Designing a minibinder for an enterococcal transcription-repair-coupling factor

The target is the transcription-repair-coupling factor of Enterococcus sp., possibly just one domain of it.

Target sequence: MEIDLGVDAYLPDTYVSDQRQKIEIYKRIRELESQEMLDELEDDLLDRFGEYPEEVAHLLTVGQLKMDGDRALLETMRKQQETVIFTLSKVGTKRYSVEQLFEALSETTLKAGLGVEKEKMVIRLTIPKTMSEAVWLLEIQRFVKALRQQKYLSV

Starting binder, 94 residues: SLEELARQVAELLEKYRDDLDIKEKGPPNTESLIEIAKFLAKYGGYPGIIHEAPYTDEDGEKGTLTVPFKDSPESKEFLEQLREIVAEIEKLEQ

Predicted structure:
Amino acid sequence: MEIDLGVDAYLPDTYVSDQRQKIEIYKRIRELESQEMLDELEDDLLDRFGEYPEEVAHLLTVGQLKMDGDRALLETMRKQQETVIFTLSKVGTKRYSVEQLFEALSETTLKAGLGVEKEKMVIRLTIPKTMSEAVWLLEIQRFVKALRQQKYLSV
Amino acid sequence: SLEELARQVAELLEKYRDDLDIKEKGPPNTESLIEIAKFLAKYGGYPGIIHEAPYTDEDGEKGTLTVPFKDSPESKEFLEQLREIVAEIEKLEQ
Repeated sequence: MEIDLGVDAYLPDTYVSDQRQKIEIYKRIRELESQEMLDELEDDLLDRFGEYPEEVAHLLTVGQLKMDGDRALLETMRKQQETVIFTLSKVGTKRYSVEQLFEALSETTLKAGLGVEKEKMVIRLTIPKTMSEAVWLLEIQRFVKALRQQKYLSV
Repeated sequence: SLEELARQVAELLEKYRDDLDIKEKGPPNTESLIEIAKFLAKYGGYPGIIHEAPYTDEDGEKGTLTVPFKDSPESKEFLEQLREIVAEIEKLEQ
């Protein structure tokens, strides 16, 4: 899955100064496959380096979005101007009923657009200009998590 | 014919343009009208979601047709008629 949200998501030198430790942490984020692994990573960061700055919070959020998005069969997640654009794979487009898509969209307050391009579902969430980065990251987390859950809840 | 059914789709879109606030920049070509109809018949009718259908117009230029469905009799009438046309399209494609 490809993610490009245009947020500052990295390990600052002031938080992790050792380059070898940075490389290992980035590897753990890239290899995330479960919530348990993410929780363990967060706990390890807090134990070793203390409370993390915003850039690290974004890095963890992106890690979670990639993990949940892969399971929801998303191919891409991109922010362009005031819109976050989600593209489902062809397989993912066929896996969700219309009702499941609606239920997932109801979990966010963002205005939604729905389209199909080249047999792939494209979902557009519009971000209000007044909404902070922390708030809209949370909003898209809610949507992606809800989308993943709809596969398990439907008959 | 598929061309006749596409004209029916175009006429239906025009009939409900103002009631449903349907937006487009130029008339979609025949193939695009078929794809628009199938998309809206399958995914349309959910108030609060803007349905967006990409298309190619008669001049080869690309556009997006949008339908912000409302909880209204006009939306239901539009979808019922559209689904009838799509059923005929699907019979011809068999």

The target site includes a helical region bearing Val98, Leu101 and Phe102, a strand running from Ala112 to Glu117, and a neighboring strand bearing Met121 and Arg124. Tyr96, Lys111, Lys118 and Glu119 lie in nearby loops. All structures and binding effects here are model predictions, so experiments might show something different.

Each mutant is built on the best design so far, called the reference, and compared with it. Edited residues always belong to the binder. The first reference is the starting design, which the model cannot place on the target with confidence.

1. Q: Does the Ala53 to Leu mutant show enhanced predicted affinity over the reference?

A: No, it is diminished. The edit puts a larger hydrophobic side chain on the binder's second strand. Neither design has a reliable placement, so contacts cannot explain the decline. Ala53 stays.

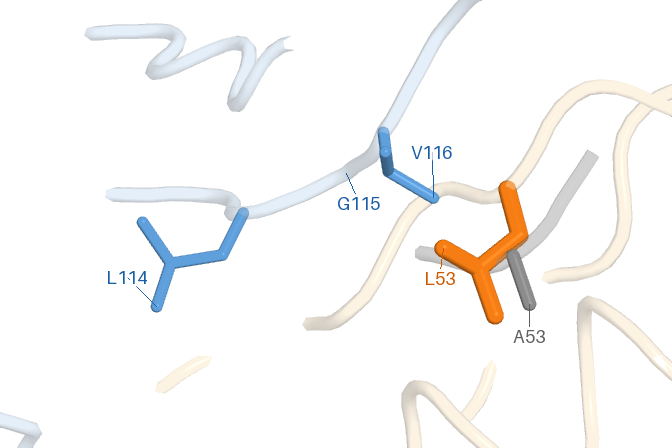
Ala53 to Leu near target Leu114, Gly115 and Val116, with the old side chain in gray, the new one in orange and target residues in blue. The close-ups each come from a single predicted structure, whose polar contacts are dashed; the discussion ignores those that don't recur across predictions.

2. Q: Is His51 to Tyr a good idea or a bad idea for modelled binding?

A: A good idea: predicted affinity rises greatly. The binder now settles into a defined position, with Tyr51, on the second strand, resting against target Leu114. Tyrosine's larger, less polar ring plausibly suits this hydrophobic neighbor better than histidine does. This mutant becomes the reference.

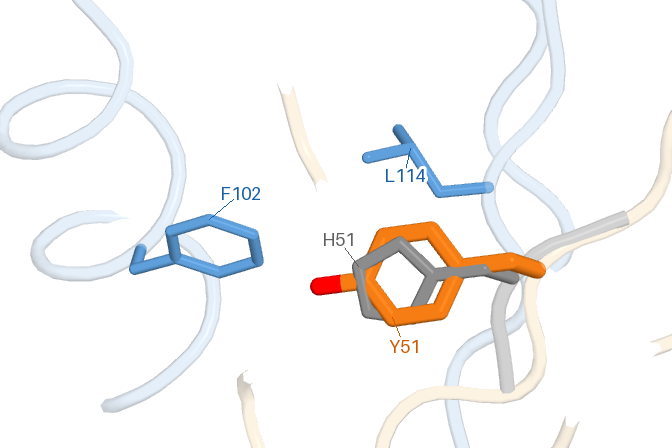
His51 to Tyr, shown with target Phe102 and Leu114.

3. Q: Does Phe39 to Val leave the predicted affinity intact?

A: No, it drops sharply. Phe39 extends from the binder's second helix to lie against target Gly115 and Val116, and with valine the binding position becomes uncertain. Glycine has no side chain, leaving a flat surface that a ring can cover but a short, branched group probably cannot reach. Phe39 stays.

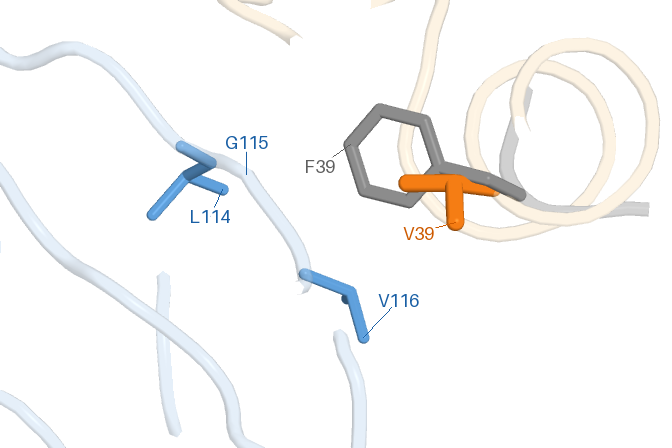
Phe39 to Val beside target Leu114, Gly115 and Val116.

4. Q: What is the verdict on Glu52 to Met: a help, a hindrance, or neither?

A: Neither, as predicted binding is about the same. Glu52, on the second strand, forms a salt bridge with target Arg124 and a backbone hydrogen bond with target Leu114. Methionine keeps the backbone bond and lies against Arg124, while binder Tyr51 gains contact with target Phe102. The new packing may offset the lost charge pair. The reference is unchanged.

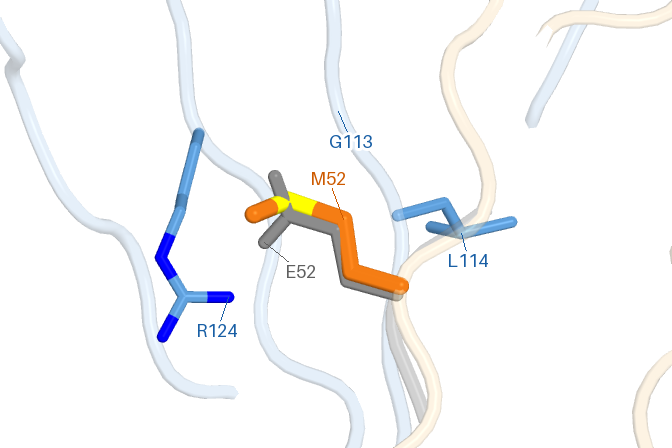
Glu52 to Met with target Gly113, Leu114 and Arg124.

5. Q: Could Glu52 to Leu give the binder a tighter hold on the target?

A: No, the modelled hold stays similar. Leucine also gives up the salt bridge, touching target Gly113 instead. Glutamate, methionine and leucine all keep the backbone bond to target Leu114, which suggests that strand pairing matters more here than charge. Glu52 stays.

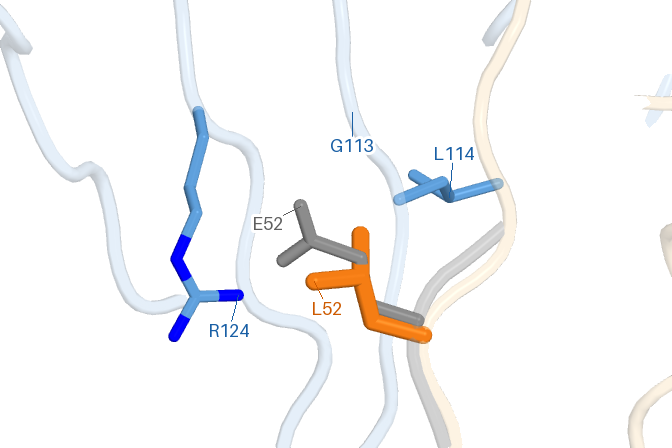
Glu52 to Leu with target Gly113, Leu114 and Arg124.

6. Q: Does Phe39 to Tyr strengthen or weaken the predicted complex?

A: It weakens it greatly. The edit adds only a hydroxyl to the ring that covers target Gly115 and Val116, yet the binder no longer docks reliably. There may be no room for the hydroxyl, or no partner for it to hydrogen-bond with. Phe39 is kept.

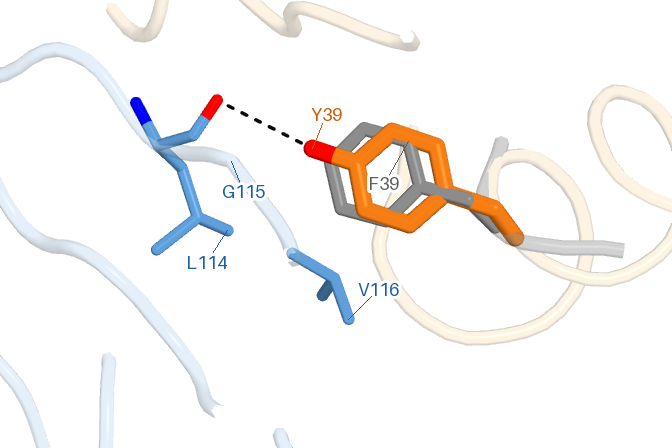
Phe39 to Tyr near target Leu114, Gly115 and Val116.

7. Q: Does the Ile50 to Glu mutant show enhanced predicted affinity?

A: No, it is comparable. Both residues pair the binder's second strand with target Ala112 and Leu114 through backbone hydrogen bonds, and in the mutant binder Ile49 also meets target Leu114. Because position 50 binds through its main chain, it can apparently take either a hydrophobic or a charged side chain. The edit is not adopted.

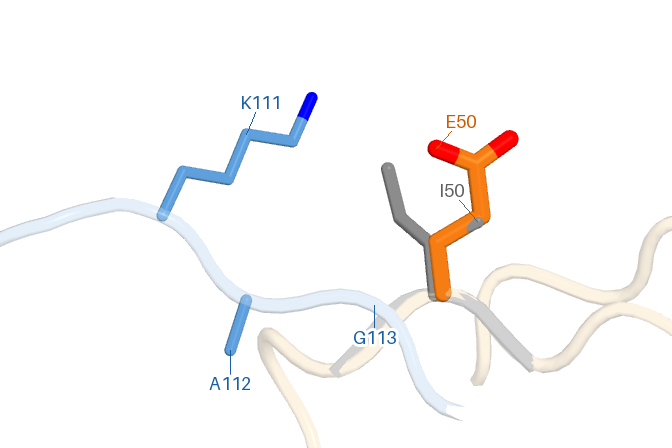
Ile50 to Glu alongside target Lys111, Ala112 and Gly113.

8. Q: Tyr46 to Glu: good idea or bad idea?

A: Neither, really, since predicted binding holds steady. Tyr46 sits in a binder loop and leans on target Val98 and Phe102. Glutamate keeps only the Phe102 contact, so the ring's reach to Val98 seems to add little. Tyr46 stays.

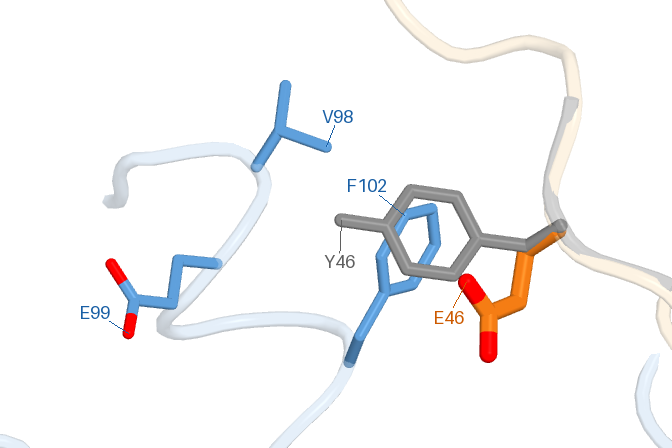
Tyr46 to Glu with target Val98, Glu99 and Phe102.

9. Q: Does Tyr51 to Ser leave the modelled affinity intact?

A: No, it drops. Serine only grazes target Leu114, which tyrosine packs against, and a new contact between binder Glu52 and Leu114 does not make up the difference. Lost hydrophobic coverage is a likely cause. Size alone is not the explanation, however, because serine gives a defined placement where the larger histidine does not. Tyr51 is kept.

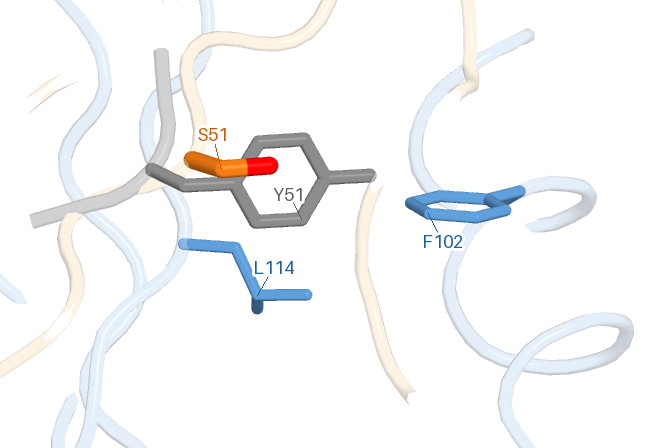
Tyr51 to Ser next to target Phe102 and Leu114.

10. Q: Is Phe39 to His a help, a hindrance, or neither?

A: A large hindrance to predicted binding. Histidine offers a smaller, polar ring in place of the one covering target Gly115 and Val116, and the model loses confidence in the placement. Together with valine and tyrosine, this suggests that the spot needs both phenylalanine's shape and its nonpolar character. Phe39 stays.

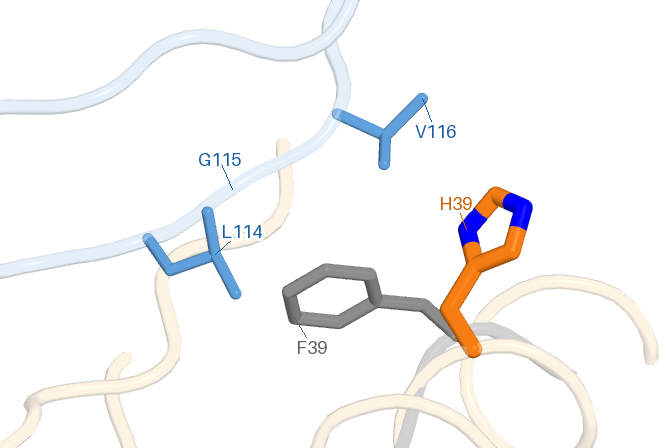
Phe39 to His near target Leu114, Gly115 and Val116.

11. Q: Could Tyr46 to Leu, Ile50 to Trp, Tyr51 to Arg and Pro54 to Leu together give a tighter hold?

A: No, the predicted hold is far looser. In the reference, these positions touch target Val98 and Phe102, pair with the target strand, cover Leu114 and brush Val116 and Glu117. The mutant has no dependable placement. Losing Tyr51 is a reasonable suspect given the earlier mutants, but no single edit can be blamed. None is carried forward.

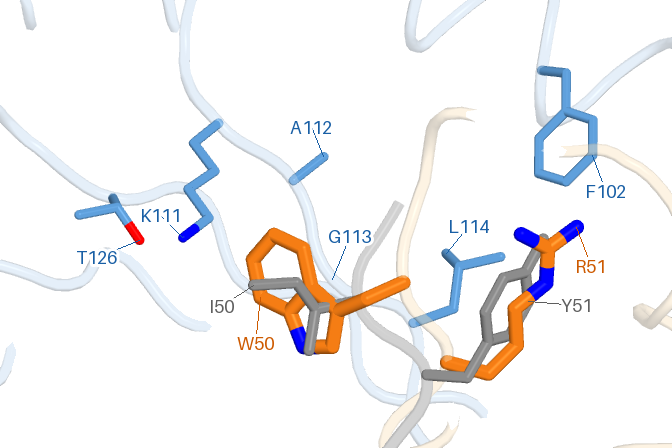
Ile50 to Trp and Tyr51 to Arg with target Phe102, Lys111, Ala112, Gly113, Leu114 and Thr126.

12. Q: Do Ile50 to Glu, Ala53 to Leu, Asp59 to Asn and Gln81 to Glu together strengthen or weaken the complex?

A: They strengthen it in the model. Glu50 keeps the backbone pairing, and Leu53 lightly touches target Gly115 and Val116, whereas alanine has no lasting contact. Positions 59, in a loop, and 81, in the third helix, have no steady target contact before or after. Elsewhere, binder Phe39 gains contact with target Met121, binder Lys42 with target Val98, and binder Ile49 with target Ala112. The credit belongs to the set: Glu50 alone is neutral, and Leu53 alone lowers predicted binding in the starting design. All four edits enter the new reference.

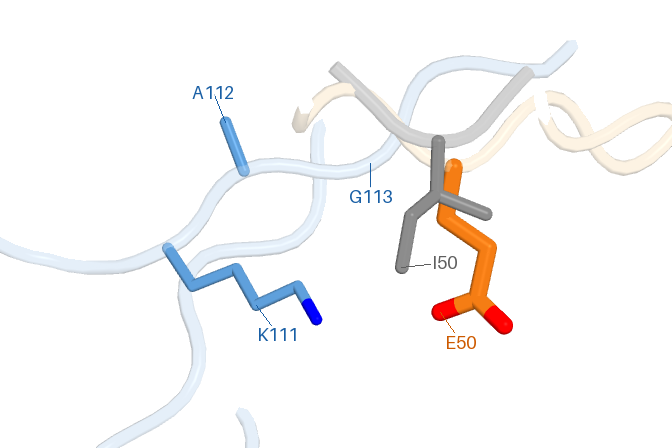
Ile50 to Glu with target Lys111, Ala112 and Gly113.

13. Q: Does the Pro54 to Thr mutant show enhanced predicted affinity?

A: Yes, enhanced. On the second strand, Pro54 rests on target Val116, while threonine rests on target Glu117. Binder Glu35 also gains packing against target Val116 and Lys118 and a hydrogen bond to the Lys118 backbone. Threonine suits strands and lacks proline's rigid ring, which may let this end of the interface settle closer. This mutant becomes the reference.

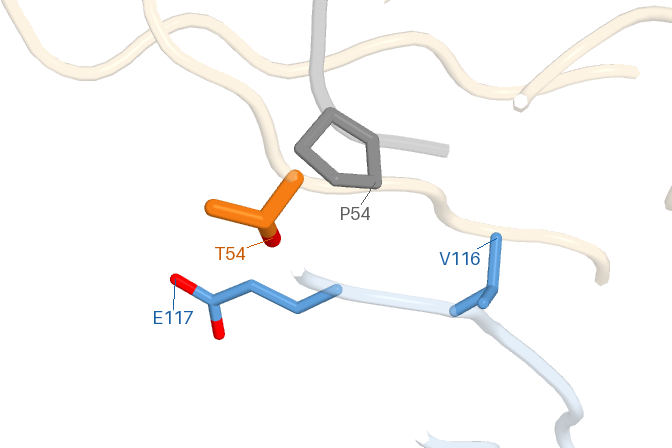
Pro54 to Thr beside target Val116 and Glu117.

14. Q: In this reference, is Tyr46 to Glu a good idea or a bad one?

A: Neither: modelled binding holds steady. As before, the loop residue loses target Val98 and keeps target Phe102. The same result in two backgrounds suggests that the aromatic ring is dispensable here. The reference keeps Tyr46.

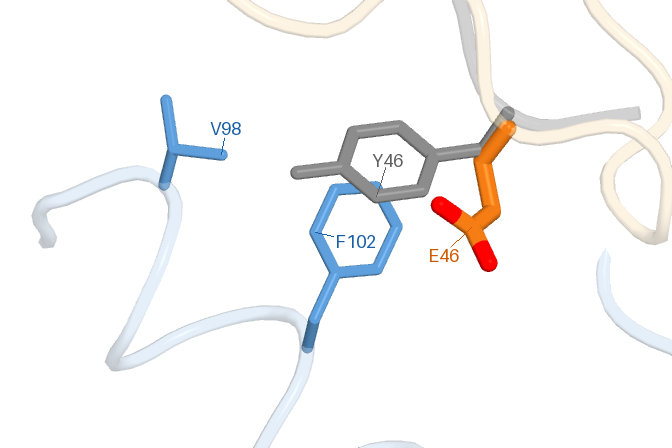
Tyr46 to Glu with target Val98 and Phe102.

15. Q: Does Glu35 to Lys leave the predicted affinity intact?

A: No, it drops. Glu35, on the second helix, packs against target Val116 and Lys118 and hydrogen-bonds to the backbone of Lys118 and Glu119. Lysine makes no lasting contact. Binder Tyr43 also loses its bond to the target Tyr96 backbone, and binder Thr54 its contact with target Glu117. A carboxylate can accept hydrogen bonds from backbone NH groups and lysine's charged amine cannot, which probably explains the loss. Glu35 stays.

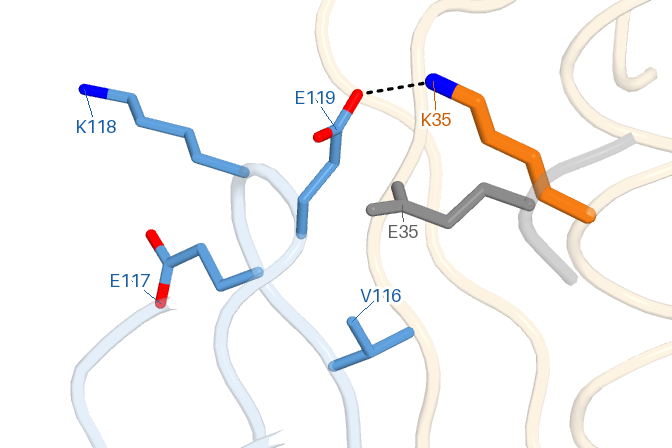
Glu35 to Lys with target Val116, Glu117, Lys118 and Glu119.

16. Q: What is the verdict on Leu92 to Glu: help, hindrance, or neither?

A: Neither, according to the prediction. Position 92 lies near the end of the third helix, and neither side chain engages the target, so little change is unsurprising. Leu92 stays.

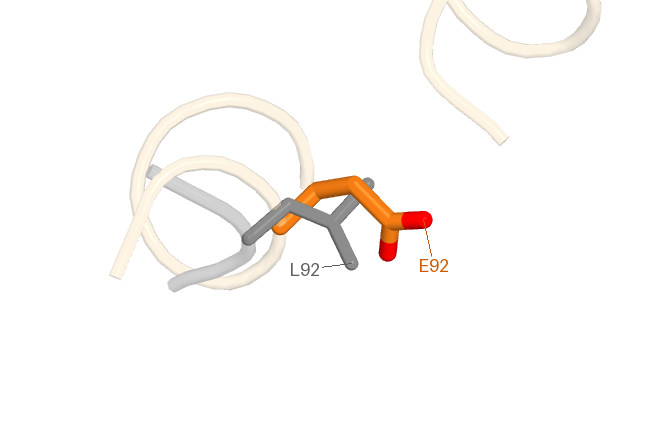
Leu92 to Glu, with no target residue close enough to draw.

17. Q: Could Ser32 to Asp give the binder a tighter hold?

A: Yes, the predicted hold is tighter. Neither residue at this second-helix position has a steady target contact. However, binder Leu53 now packs against target Gly115 and Val116, and binder Thr54 hydrogen-bonds to target Glu117. The effect appears indirect, and the contacts do not show how aspartate produces it. The edit is kept.

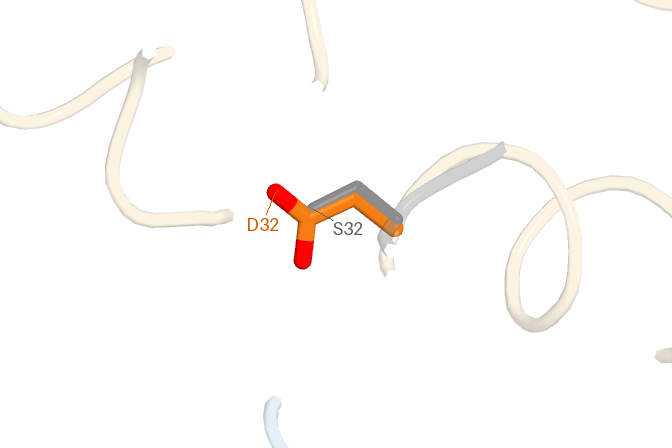
Ser32 to Asp, with no target residue near enough to show.

This last mutant is the best design overall, with a confidently modelled interface and far better predicted binding than the start. It carries Ser32 to Asp, Ile50 to Glu, His51 to Tyr, Ala53 to Leu, Pro54 to Thr, Asp59 to Asn and Gln81 to Glu.

Final sequence: SLEELARQVAELLEKYRDDLDIKEKGPPNTEDLIEIAKFLAKYGGYPGIEYELTYTDENGEKGTLTVPFKDSPESKEFLEELREIVAEIEKLEQ

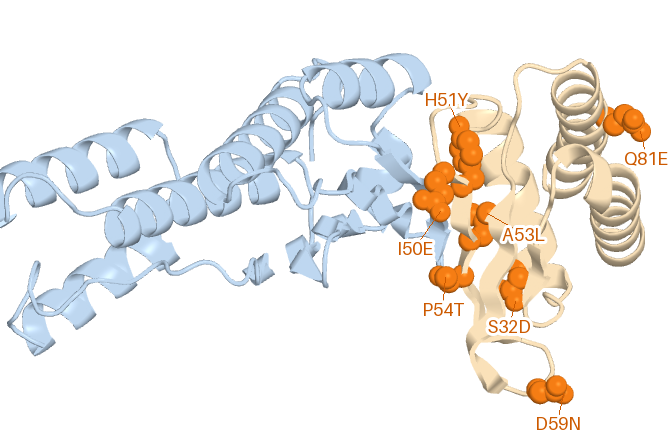
The whole final complex, with the target in pale blue, the binder in pale orange and side chains that differ from the start as orange spheres.

For this target, the predictions favor a binder strand that pairs with the backbone of target Ala112 and Leu114, with a helix packed alongside. Binder positions 50 and 52 supply the pairing and tolerate hydrophobic or acidic side chains, and the salt bridge to target Arg124 appears optional. Binder Lys42, Tyr43, Tyr46 and Ile49 cover the target's helical patch of Val98, Leu101 and Phe102, although glutamate serves about as well at 46.

The clearest predicted preferences are phenylalanine at binder position 39, over target Gly115, Val116 and Met121, and tyrosine at 51, against target Leu114. The model also favors glutamate at 35 for the backbone of target Lys118 and Glu119, threonine at 54 for target Glu117, and, indirectly, aspartate at 32. Leucine at 53 fits the final interface, though it shows no benefit on its own. The predictions argue against valine, tyrosine or histidine at 39, histidine or serine at 51, and lysine at 35.